Tuning a nanobody against RecX

The target is the regulatory protein RecX from Fastidiosibacteraceae, possibly just one domain of it. The site is a largely helical surface near its C-terminal end, where exposed hydrophobic side chains sit among polar and charged ones.

Target sequence: MSLDNANITDNILLENKARRIIESNQDISTGALIDKLKKKAIPQSMIDKLVIVDEAQQLNNVLRRISSKYPLIKGKTDYDKKQKLLKYLLGKGFDYQLVQKGIDGYFNKNNG

Starting nanobody (VHH): EVQLVESGGGLVQAGGSLRLSCVASGIIIKDYTMAWYRQPPGNERDWVATIIDDDTYYADSVKGRFTVSRDNAKNTLYLQMNSLEPEDTATYYCWDWLRDIWGQGTLVTVSS

Predicted complex (target, then binder):
């Protein structure tokens, strides 16, 4: 039946679309990537199959954003600025433990 | 002097509930990042939950069962633990993320 072949072809095309979105968005958080896929009507089951969290890549993404964002953050104290940075990174959809690791690594490197 | 003092631990049957408290002195915990960690017998400390302003974050192993909250008027952090399992047996610590200040801990034992 041609419907079965059409469903297979449509699923392959949708999967290829999802893979292109994933490949084009290597520099954002996993949370933000998932949001983009959902907005493009990619089913949750396909997202679960195709999105593989690379912790090293995500940590590098976090560290780059710390380096670029922290000099721009204003606050009354160092604590205030670091808390704003924490909120910023979590607001971008990065995992909490990864954000904590990135912040600790970035500032401990500077303290020796 | 900054101090964090945990209380509310004890022996509880599996499936039961406990509410832990962490009273802070020498600091005001309003709008600061506070966390709960736990140390199972013979193991390293594991992250449990974090509260930042009104936003909460949980380890996967406790999500849906534990709730972190605070009462700013009492300068107190809470951990509501429901549906407790023997694997939740640990000494529980509250932690001031930025100042790296730990409480003394309160022991929770969950029997099967």
């Amino acid at each position: 039946m041609s419907l079965d072949n059409a469903n297979i072809t449509d699923n392959i095309l949708l999967e290829n679309k999802a893979r292109r979105i994933i490949e084009s968005n290597q520099d954002i958080s996993t949370g933000a990537l998932i949001d983009k896929l959902k907005k493009k009507a990619i089913p949750q089951s396909m997202i679960d199959k195709l999105v593989i969290v690379d912790e090293a890549q995500q940590l590098n993404n976090v560290l780059r954003r710390i380096s670029s964002k922290y000099p721009l953050i204003k606050g009354k104290t160092d604590y205030d600025k670091k808390q704003k940075l924490l909120k910023y990174l979590l607001g971008k959809g990065f995992d909490y433990q990864l954000v904590q690791k990135g912040i600790d690594g970035y500032f401990n490197k500077n303290n020796g | 002097e900054v101090q964090l003092v945990e209380s509310g631990g004890g022996l509880v049957q599996a499936g039961g509930s406990l509410r832990l408290s962490c009273v802070a002195s020498g600091i005001i915990i309003k709008d600061y990042t506070m966390a709960w960690y736990r140390q199972p017998p013979g193991n390293e400390r594991d992250w449990v939950a974090t509260i930042i302003d009104d936003d909460t974050y949980y380890a996967d192993s406790v999500k849906g069962r534990f709730t972190v909250s605070r009462d700013n008027a009492k300068n107190t952090l809470y951990l509501q633990m429901n549906s407790l399992e023997p694997e939740d047996t640990a000494t529980y610590y509250c932690w001031d993320w930025l100042r790296d200040i730990w409480g003394q801990g309160t022991l929770v034992t969950v029997s099967s």

Numbering is sequential along each chain, with no antibody scheme applied. All structures and binding outcomes here are computational predictions, and none has been measured.

In the starting model, the nanobody's CDR1 lies against target Y79 and Q83, and CDR2 covers target L86, K87, L90 and Y96. CDR3 reaches target Y79, K82, L86, Q100 and I103, while framework residues meet target Y96, Q97 and Q100. Each design adds mutations to the working design, meaning the best so far, and is compared with it. Mutations are always in the binder.

1. Y32N in CDR1 with I52L in CDR2 is disfavored by the calculation. Binder Y32 starts out against target Y79, and I52 against target L86 and K87. The mutations remove an aromatic ring from one contact and shift the side-chain branching at the other. The variant has no reliable pose, so I can't say which contact suffers. The starting sequence remains the working design.

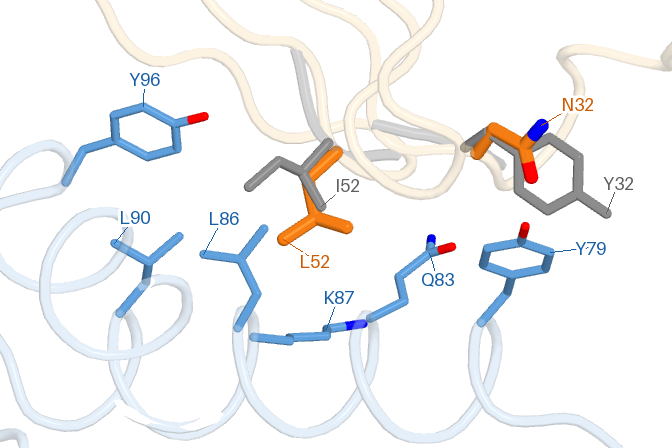
I52L and Y32N near target Y79, L86 and K87, with old side chains gray, new ones orange and target residues blue. In every panel, a dashed line is a polar contact in that particular model; the discussion ignores those that don't recur across predictions.

2. With M34L in CDR1 and W97R in CDR3, the modelled interaction gets weaker. Binder M34 has no consistent target contact, whereas W97 rests on target L86, Q100 and I103. A flexible, charged arginine is probably a poor substitute for a broad ring on that partly hydrophobic patch, though the complex is too uncertain to show it. Neither mutation is kept.

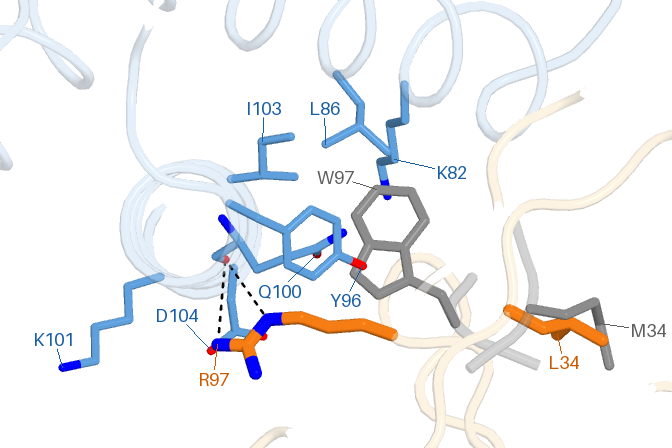
W97R and M34L, with target L86, Q100 and I103 nearby.

3. D53M in CDR2 plus L98N in CDR3 is predicted to be deleterious and is dropped. Methionine cannot reproduce binder D53's salt bridge to target K87, and asparagine offers less nonpolar surface than L98 to target Y79 and K82. Either could explain the result, and there is no dependable pose to tell them apart.

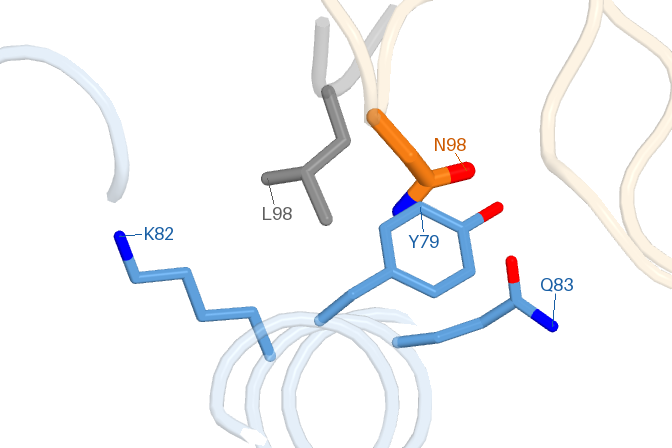
L98N laid onto the earlier design's pose, beside target Y79, K82 and Q83.

4. The pair Y32L and I52K is inferior by the score, so the working design stands. Binder position 32 gives up its ring beside target Y79, while position 52 brings a positive charge toward target L86 and K87. Repulsion between the lysines is plausible, but the variant's placement is too uncertain to confirm it.

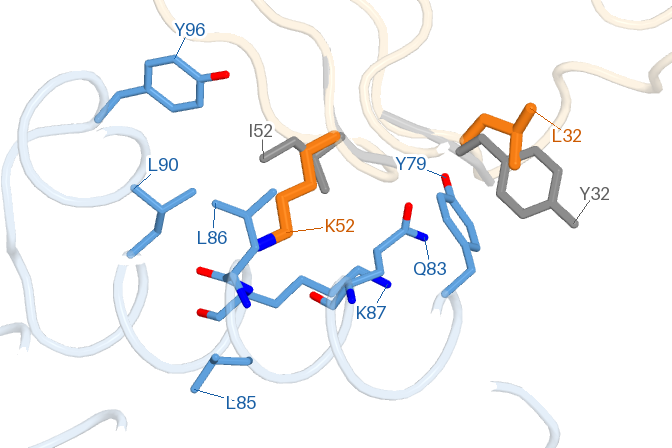
I52K and Y32L laid onto the earlier design's pose, near target Y79, L86 and K87.

5. Combining T50L in CDR2 with D100H in CDR3 makes the modelled interaction stronger, and this becomes the working design. Binder T50 both hydrogen-bonds to and packs against target Y96. Leucine keeps only the packing, which its larger nonpolar surface may do better. Binder D100 has no regular partner, and H100 just grazes target D104, though removing a negative charge near that aspartate could help. Elsewhere, binder D55 gains a salt bridge to target K87, I52 reaches target Q83, and W97 trades target I103 for Y79. Binder D31 and Y37 lose their hydrogen bonds to target Q83 and Q100, respectively.

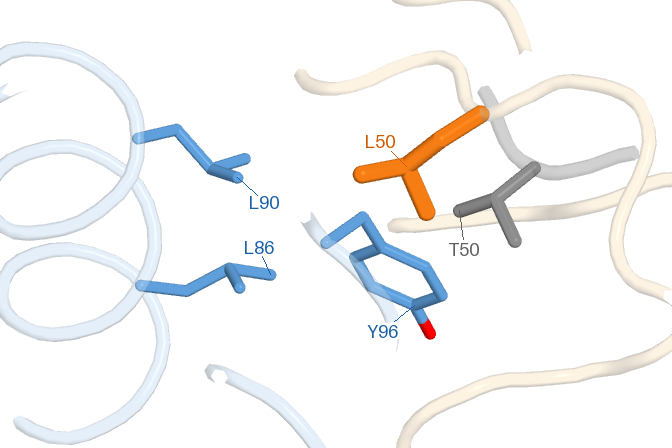
T50L beside target L86, L90 and Y96.

6. M34L together with L98Y is favored by the calculation, and both are carried forward. Binder L98 contacts only target Y79 at this stage. Tyrosine packs against both D78 and Y79 and hydrogen-bonds to D78, a sensible match for an acid next to an aromatic ring. Binder D31 also gains a backbone hydrogen bond to target Y79, while D55's salt bridge goes. Position 34 still makes no lasting contact, so Y98 is the likelier contributor, but an indirect effect of L34 is possible.

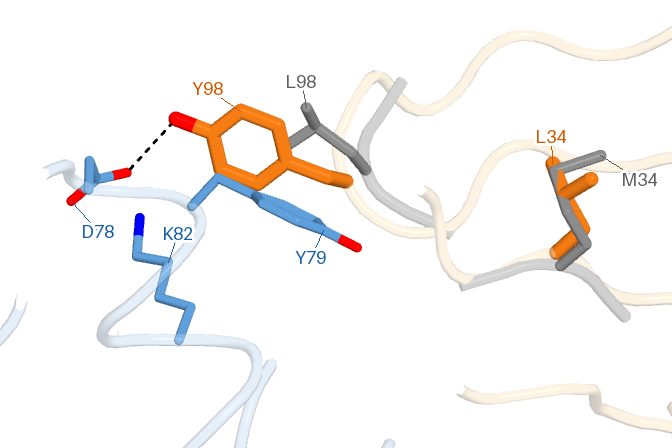
L98Y and M34L, with target D78, Y79 and K82.

7. Y32E, paired with Y57N in CDR2, is predicted to be neutral. Binder position 32 swaps packing on target Y79 for a hydrogen bond to it, and N57 only brushes target L90, which Y57 packs against. The effects may cancel, or neither ring may matter much. The working design is unchanged.

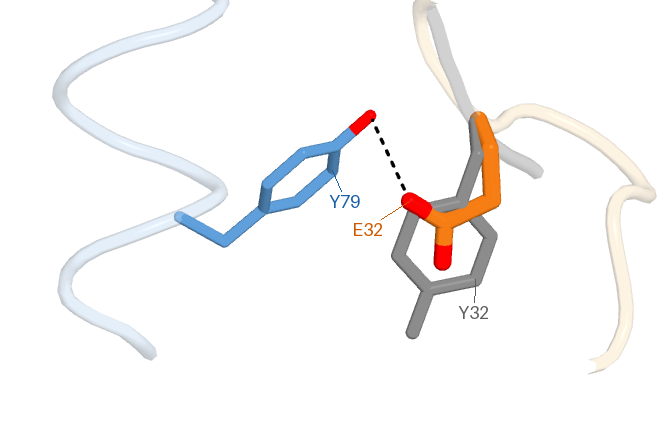
Y32E next to target Y79.

8. The modelled interaction gets weaker with Y32I and L50Y, which are not adopted. Binder I32 still sits on target Y79, and Y50 keeps the contact with target Y96 while adding a hydrogen bond to Q100. However, binder D31 and W97 lose their contacts with target Y79, and W47 loses target Q97. My inference is that the bulkier ring at position 50 nudges its neighbors out of place, although I32 may contribute.

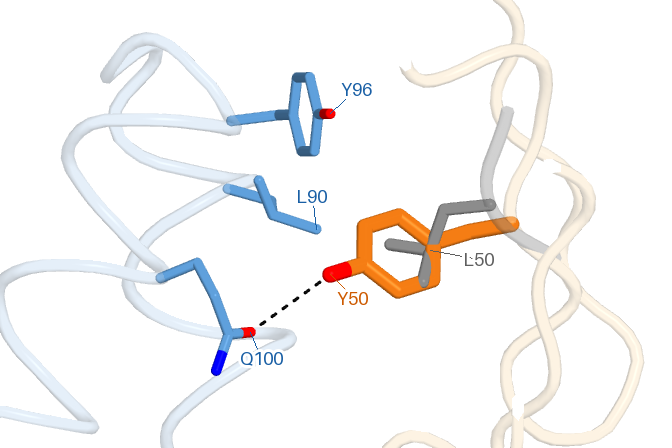
L50Y among target L90, Y96 and Q100.

9. Y32N with Y57I is superior by the score and becomes the working design. Binder I57 packs against both L90 and Y96 of the target, where Y57 now reaches only L90, so a compact hydrophobic side chain seems to suit this spot. N32 makes only marginal contact with target Y79, and D31 loses its backbone bond there. Meanwhile binder D53 gains a hydrogen bond to target Q83, and W95 settles against target Q100. Y32N also appears in design 1, so that setback may owe more to I52L or to the different background.

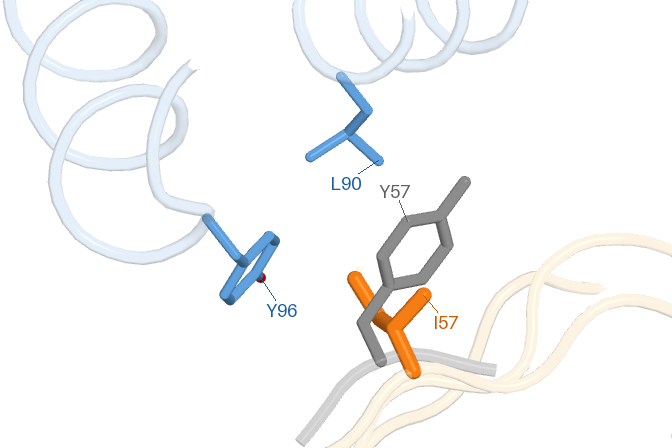
Y57I beside target L90 and Y96.

10. I52V plus W97R is strongly disfavored by the calculation and is discarded. In the working design, binder I52 lies across target Q83, L86 and K87. W97 spans target Y79, K82, Q83 and L86 and hydrogen-bonds to Q100. Shortening one and charging the other probably undermines the packing around L86, but no trustworthy pose emerges.

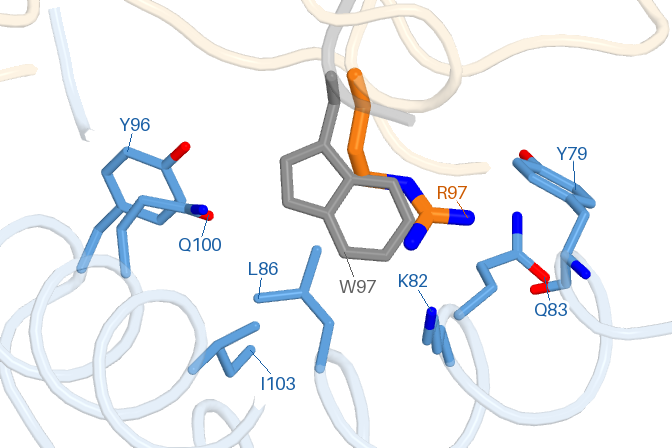
W97R laid onto the earlier design's pose, amid target Y79, K82, Q83, L86 and Q100.

11. With D31E in CDR1 and Y98F, the modelled interaction gets much weaker, and neither is retained. Binder E31 stays at the fringe, much like D31. F98 lacks the hydroxyl for bonding to target D78 and instead packs on target Y79, K82, Q83 and L86. Binder N32 and Y37 gain hydrogen bonds, but T33 loses one to target Y79, W47 loses target Q97 and I57 loses target Y96. This suggests that Y98's link to D78 helps position the nanobody.

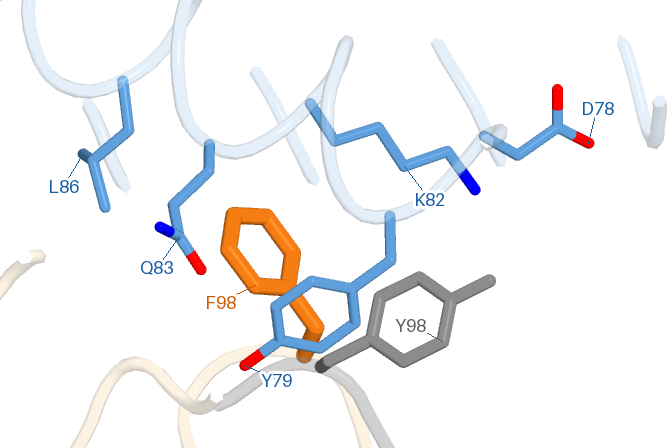
Y98F with target D78, Y79, K82, Q83 and L86.

12. D31S and D53P together are predicted to be highly deleterious, leaving the working design in place. Binder S31, like D31, hardly meets the target. Proline rests on target Q83 but gives up D53's hydrogen bond to it and the salt bridge to K87. Neighboring binder I52 also loses target Q83 and L86, perhaps because proline reshapes CDR2. New hydrogen bonds from binder N32 and Y37 apparently don't compensate.

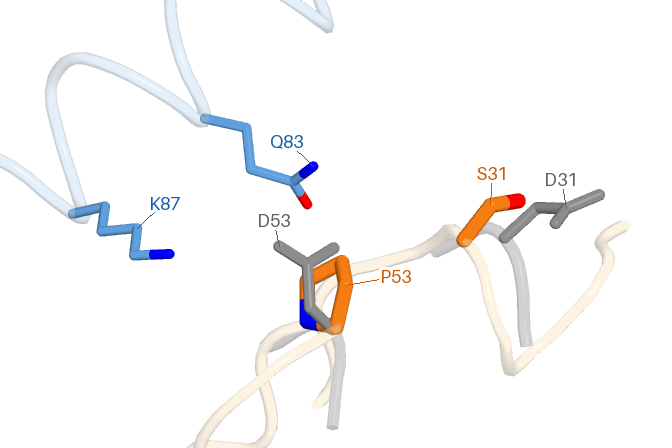
D53P and D31S, with target Q83 and K87.

13. I57W combined with W97A is far inferior by the score and is set aside. Tryptophan may crowd the spot by target L90 and Y96 that binder I57 fills, while alanine removes the ring spanning target Y79 to Q100. Both explanations are tentative, since the variant cannot be placed with confidence.

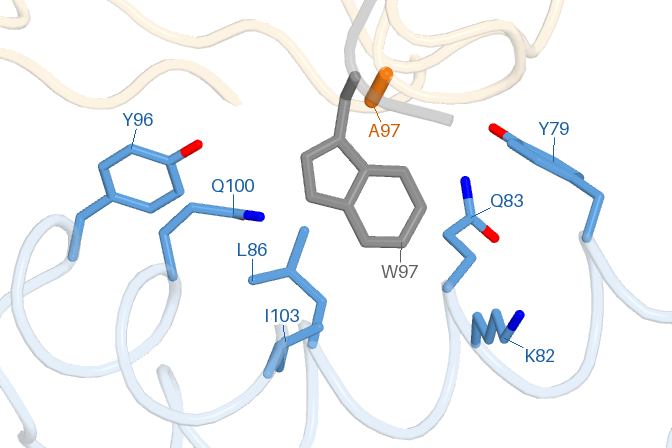
W97A laid onto the earlier design's pose, near target Y79, L86 and Q100.

14. Under L50T and Y98L, the modelled interaction gets much weaker, so L50 and Y98 stay. Both mutations restore starting residues. Binder T50 recovers its hydrogen bond to target Y96, while L98 keeps target Y79 but loses D78. Binder D31 also regains a backbone bond to target Y79. This supports L50, Y98 or both as contributors in designs 5 and 6, and shows that extra hydrogen bonds don't guarantee a better prediction.

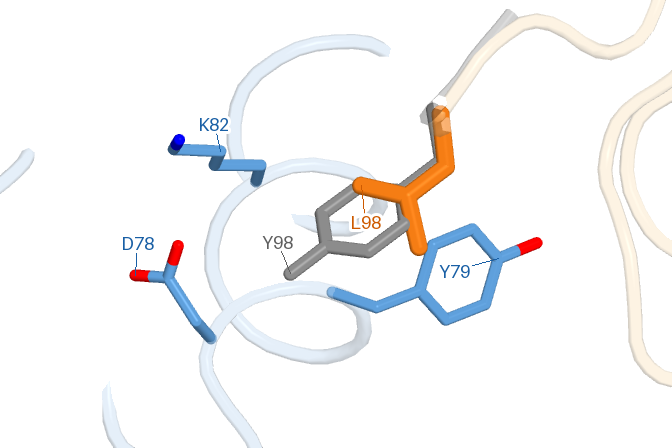
Y98L beside target D78, Y79 and K82.

15. The calculation heavily disfavors T33E in CDR1 with I57Y, and the pair is dropped. Binder T33 hydrogen-bonds to target Y79 and Q83, an arrangement that a longer, charged glutamate may not fit. Position 57 returns from isoleucine, against target L90 and Y96, to a tyrosine that earlier designs accommodate. That points toward T33E, although no credible pose is available to check.

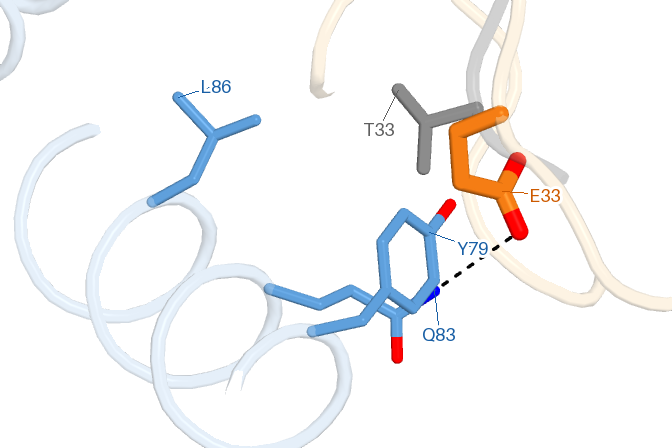
T33E near target Y79, Q83 and L86.

16. N32L with Y98M is inferior by the score and is not carried forward. Binder L32 packs on target Y79 more fully than N32, and M98 lies against target Y79 and K82, but the bond to D78 is gone. Binder D31 and D55 gain polar contacts, while T33, D53 and W95 lose contacts with target Y79, Q83 and Q100, respectively. Hydrophobic packing alone again seems unable to replace Y98.

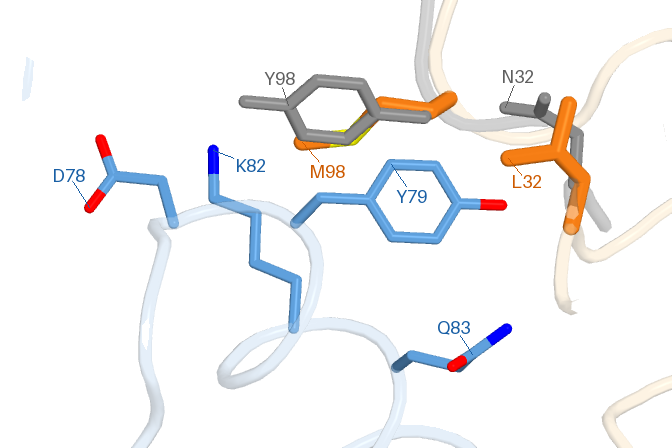
Y98M and N32L, with target D78, Y79, K82 and Q83.

17. T33A plus I57A is predicted to be strongly deleterious, and the working design holds. Binder A33 keeps the backbone hydrogen bond to target Y79 but has no hydroxyl for the side-chain bonds to Y79 and Q83. A57 falls out of contact with target L90 and Y96. Either loss could matter, and the return of binder D55's salt bridge to target K87 does not rescue the design.

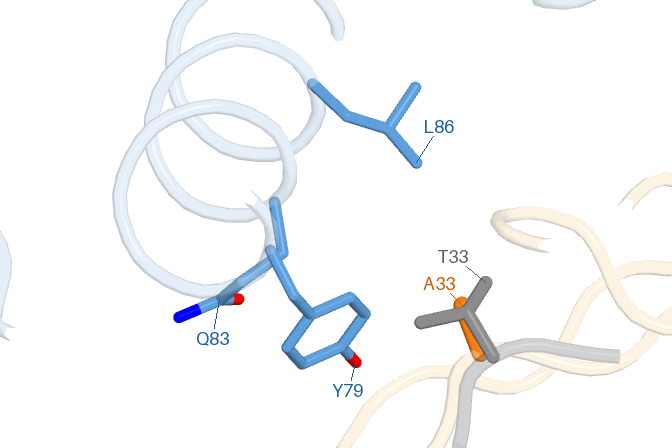
T33A beside target Y79, Q83 and L86.

18. The combination of D31N and D53S is disfavored by the calculation and left behind. Binder N31 turns a glancing contact with target Y79 into a backbone hydrogen bond. S53, short and uncharged, scarcely reaches target Q83 and K87, so losing aspartate's hydrogen bond and salt bridge is the more likely cause.

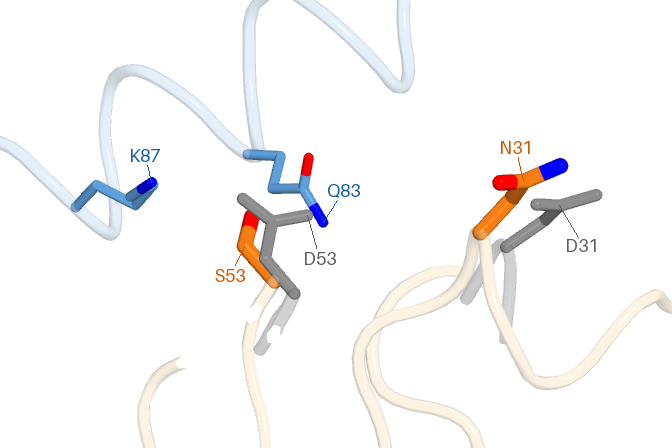
D53S and D31N, with target Q83 and K87.

19. With D31W and N32M, the modelled interaction gets weaker, and both are rejected. Binder W31 bonds to target Y79 through its backbone, which needs no large ring, and M32 skims Y79 just as N32 does. Binder T33 loses its hydrogen bond to target Q83, and W95 comes off target Q100. The added bulk seems to disturb other contacts without adding packing.

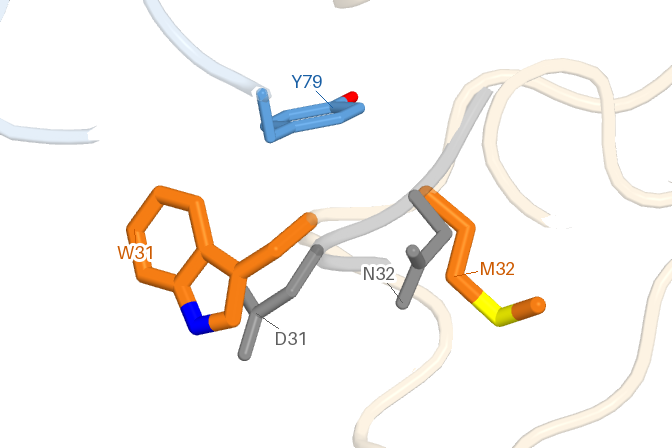
D31W and N32M near target Y79.

The best overall is design 9, carrying Y32N, M34L, T50L, Y57I, L98Y and D100H. It has a confidently modelled interface and is predicted to bind far better than the start.

Final sequence: EVQLVESGGGLVQAGGSLRLSCVASGIIIKDNTLAWYRQPPGNERDWVALIIDDDTIYADSVKGRFTVSRDNAKNTLYLQMNSLEPEDTATYYCWDWYRHIWGQGTLVTVSS

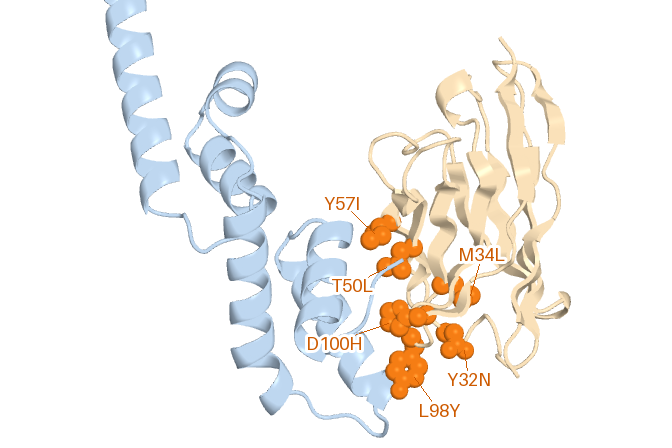
The final complex, with the target pale blue, the binder pale orange and side chains that differ from the start as orange spheres.

So what does this target want? Mutations come in pairs throughout, so single-position preferences are inferences. The predictions favor a hydrophobic center, with binder W97 and I52 around target L86, and medium-sized aliphatic residues L50 and I57 on the target's Y96 and L90 patch. Binder W47 and W95 extend the packing to target Q97 and Q100. Around that center, they favor well-matched polar groups: binder Y98 for target D78 and Y79, a small hydroxyl at T33 for target Y79 and Q83, and an acid at D53 for target K87 and Q83.

Binder positions 31, 32, 34 and 100 contribute little direct contact in the final model, and adding hydrophobic bulk at 31 or 32 shows no predicted benefit. The predictions argue against replacing W97 or I52, removing the charge at 53, dropping the hydroxyl at 33 or 98, or going very small or very large at 57. They also give little reason to chase a new hydrogen bond at the expense of the surrounding packing.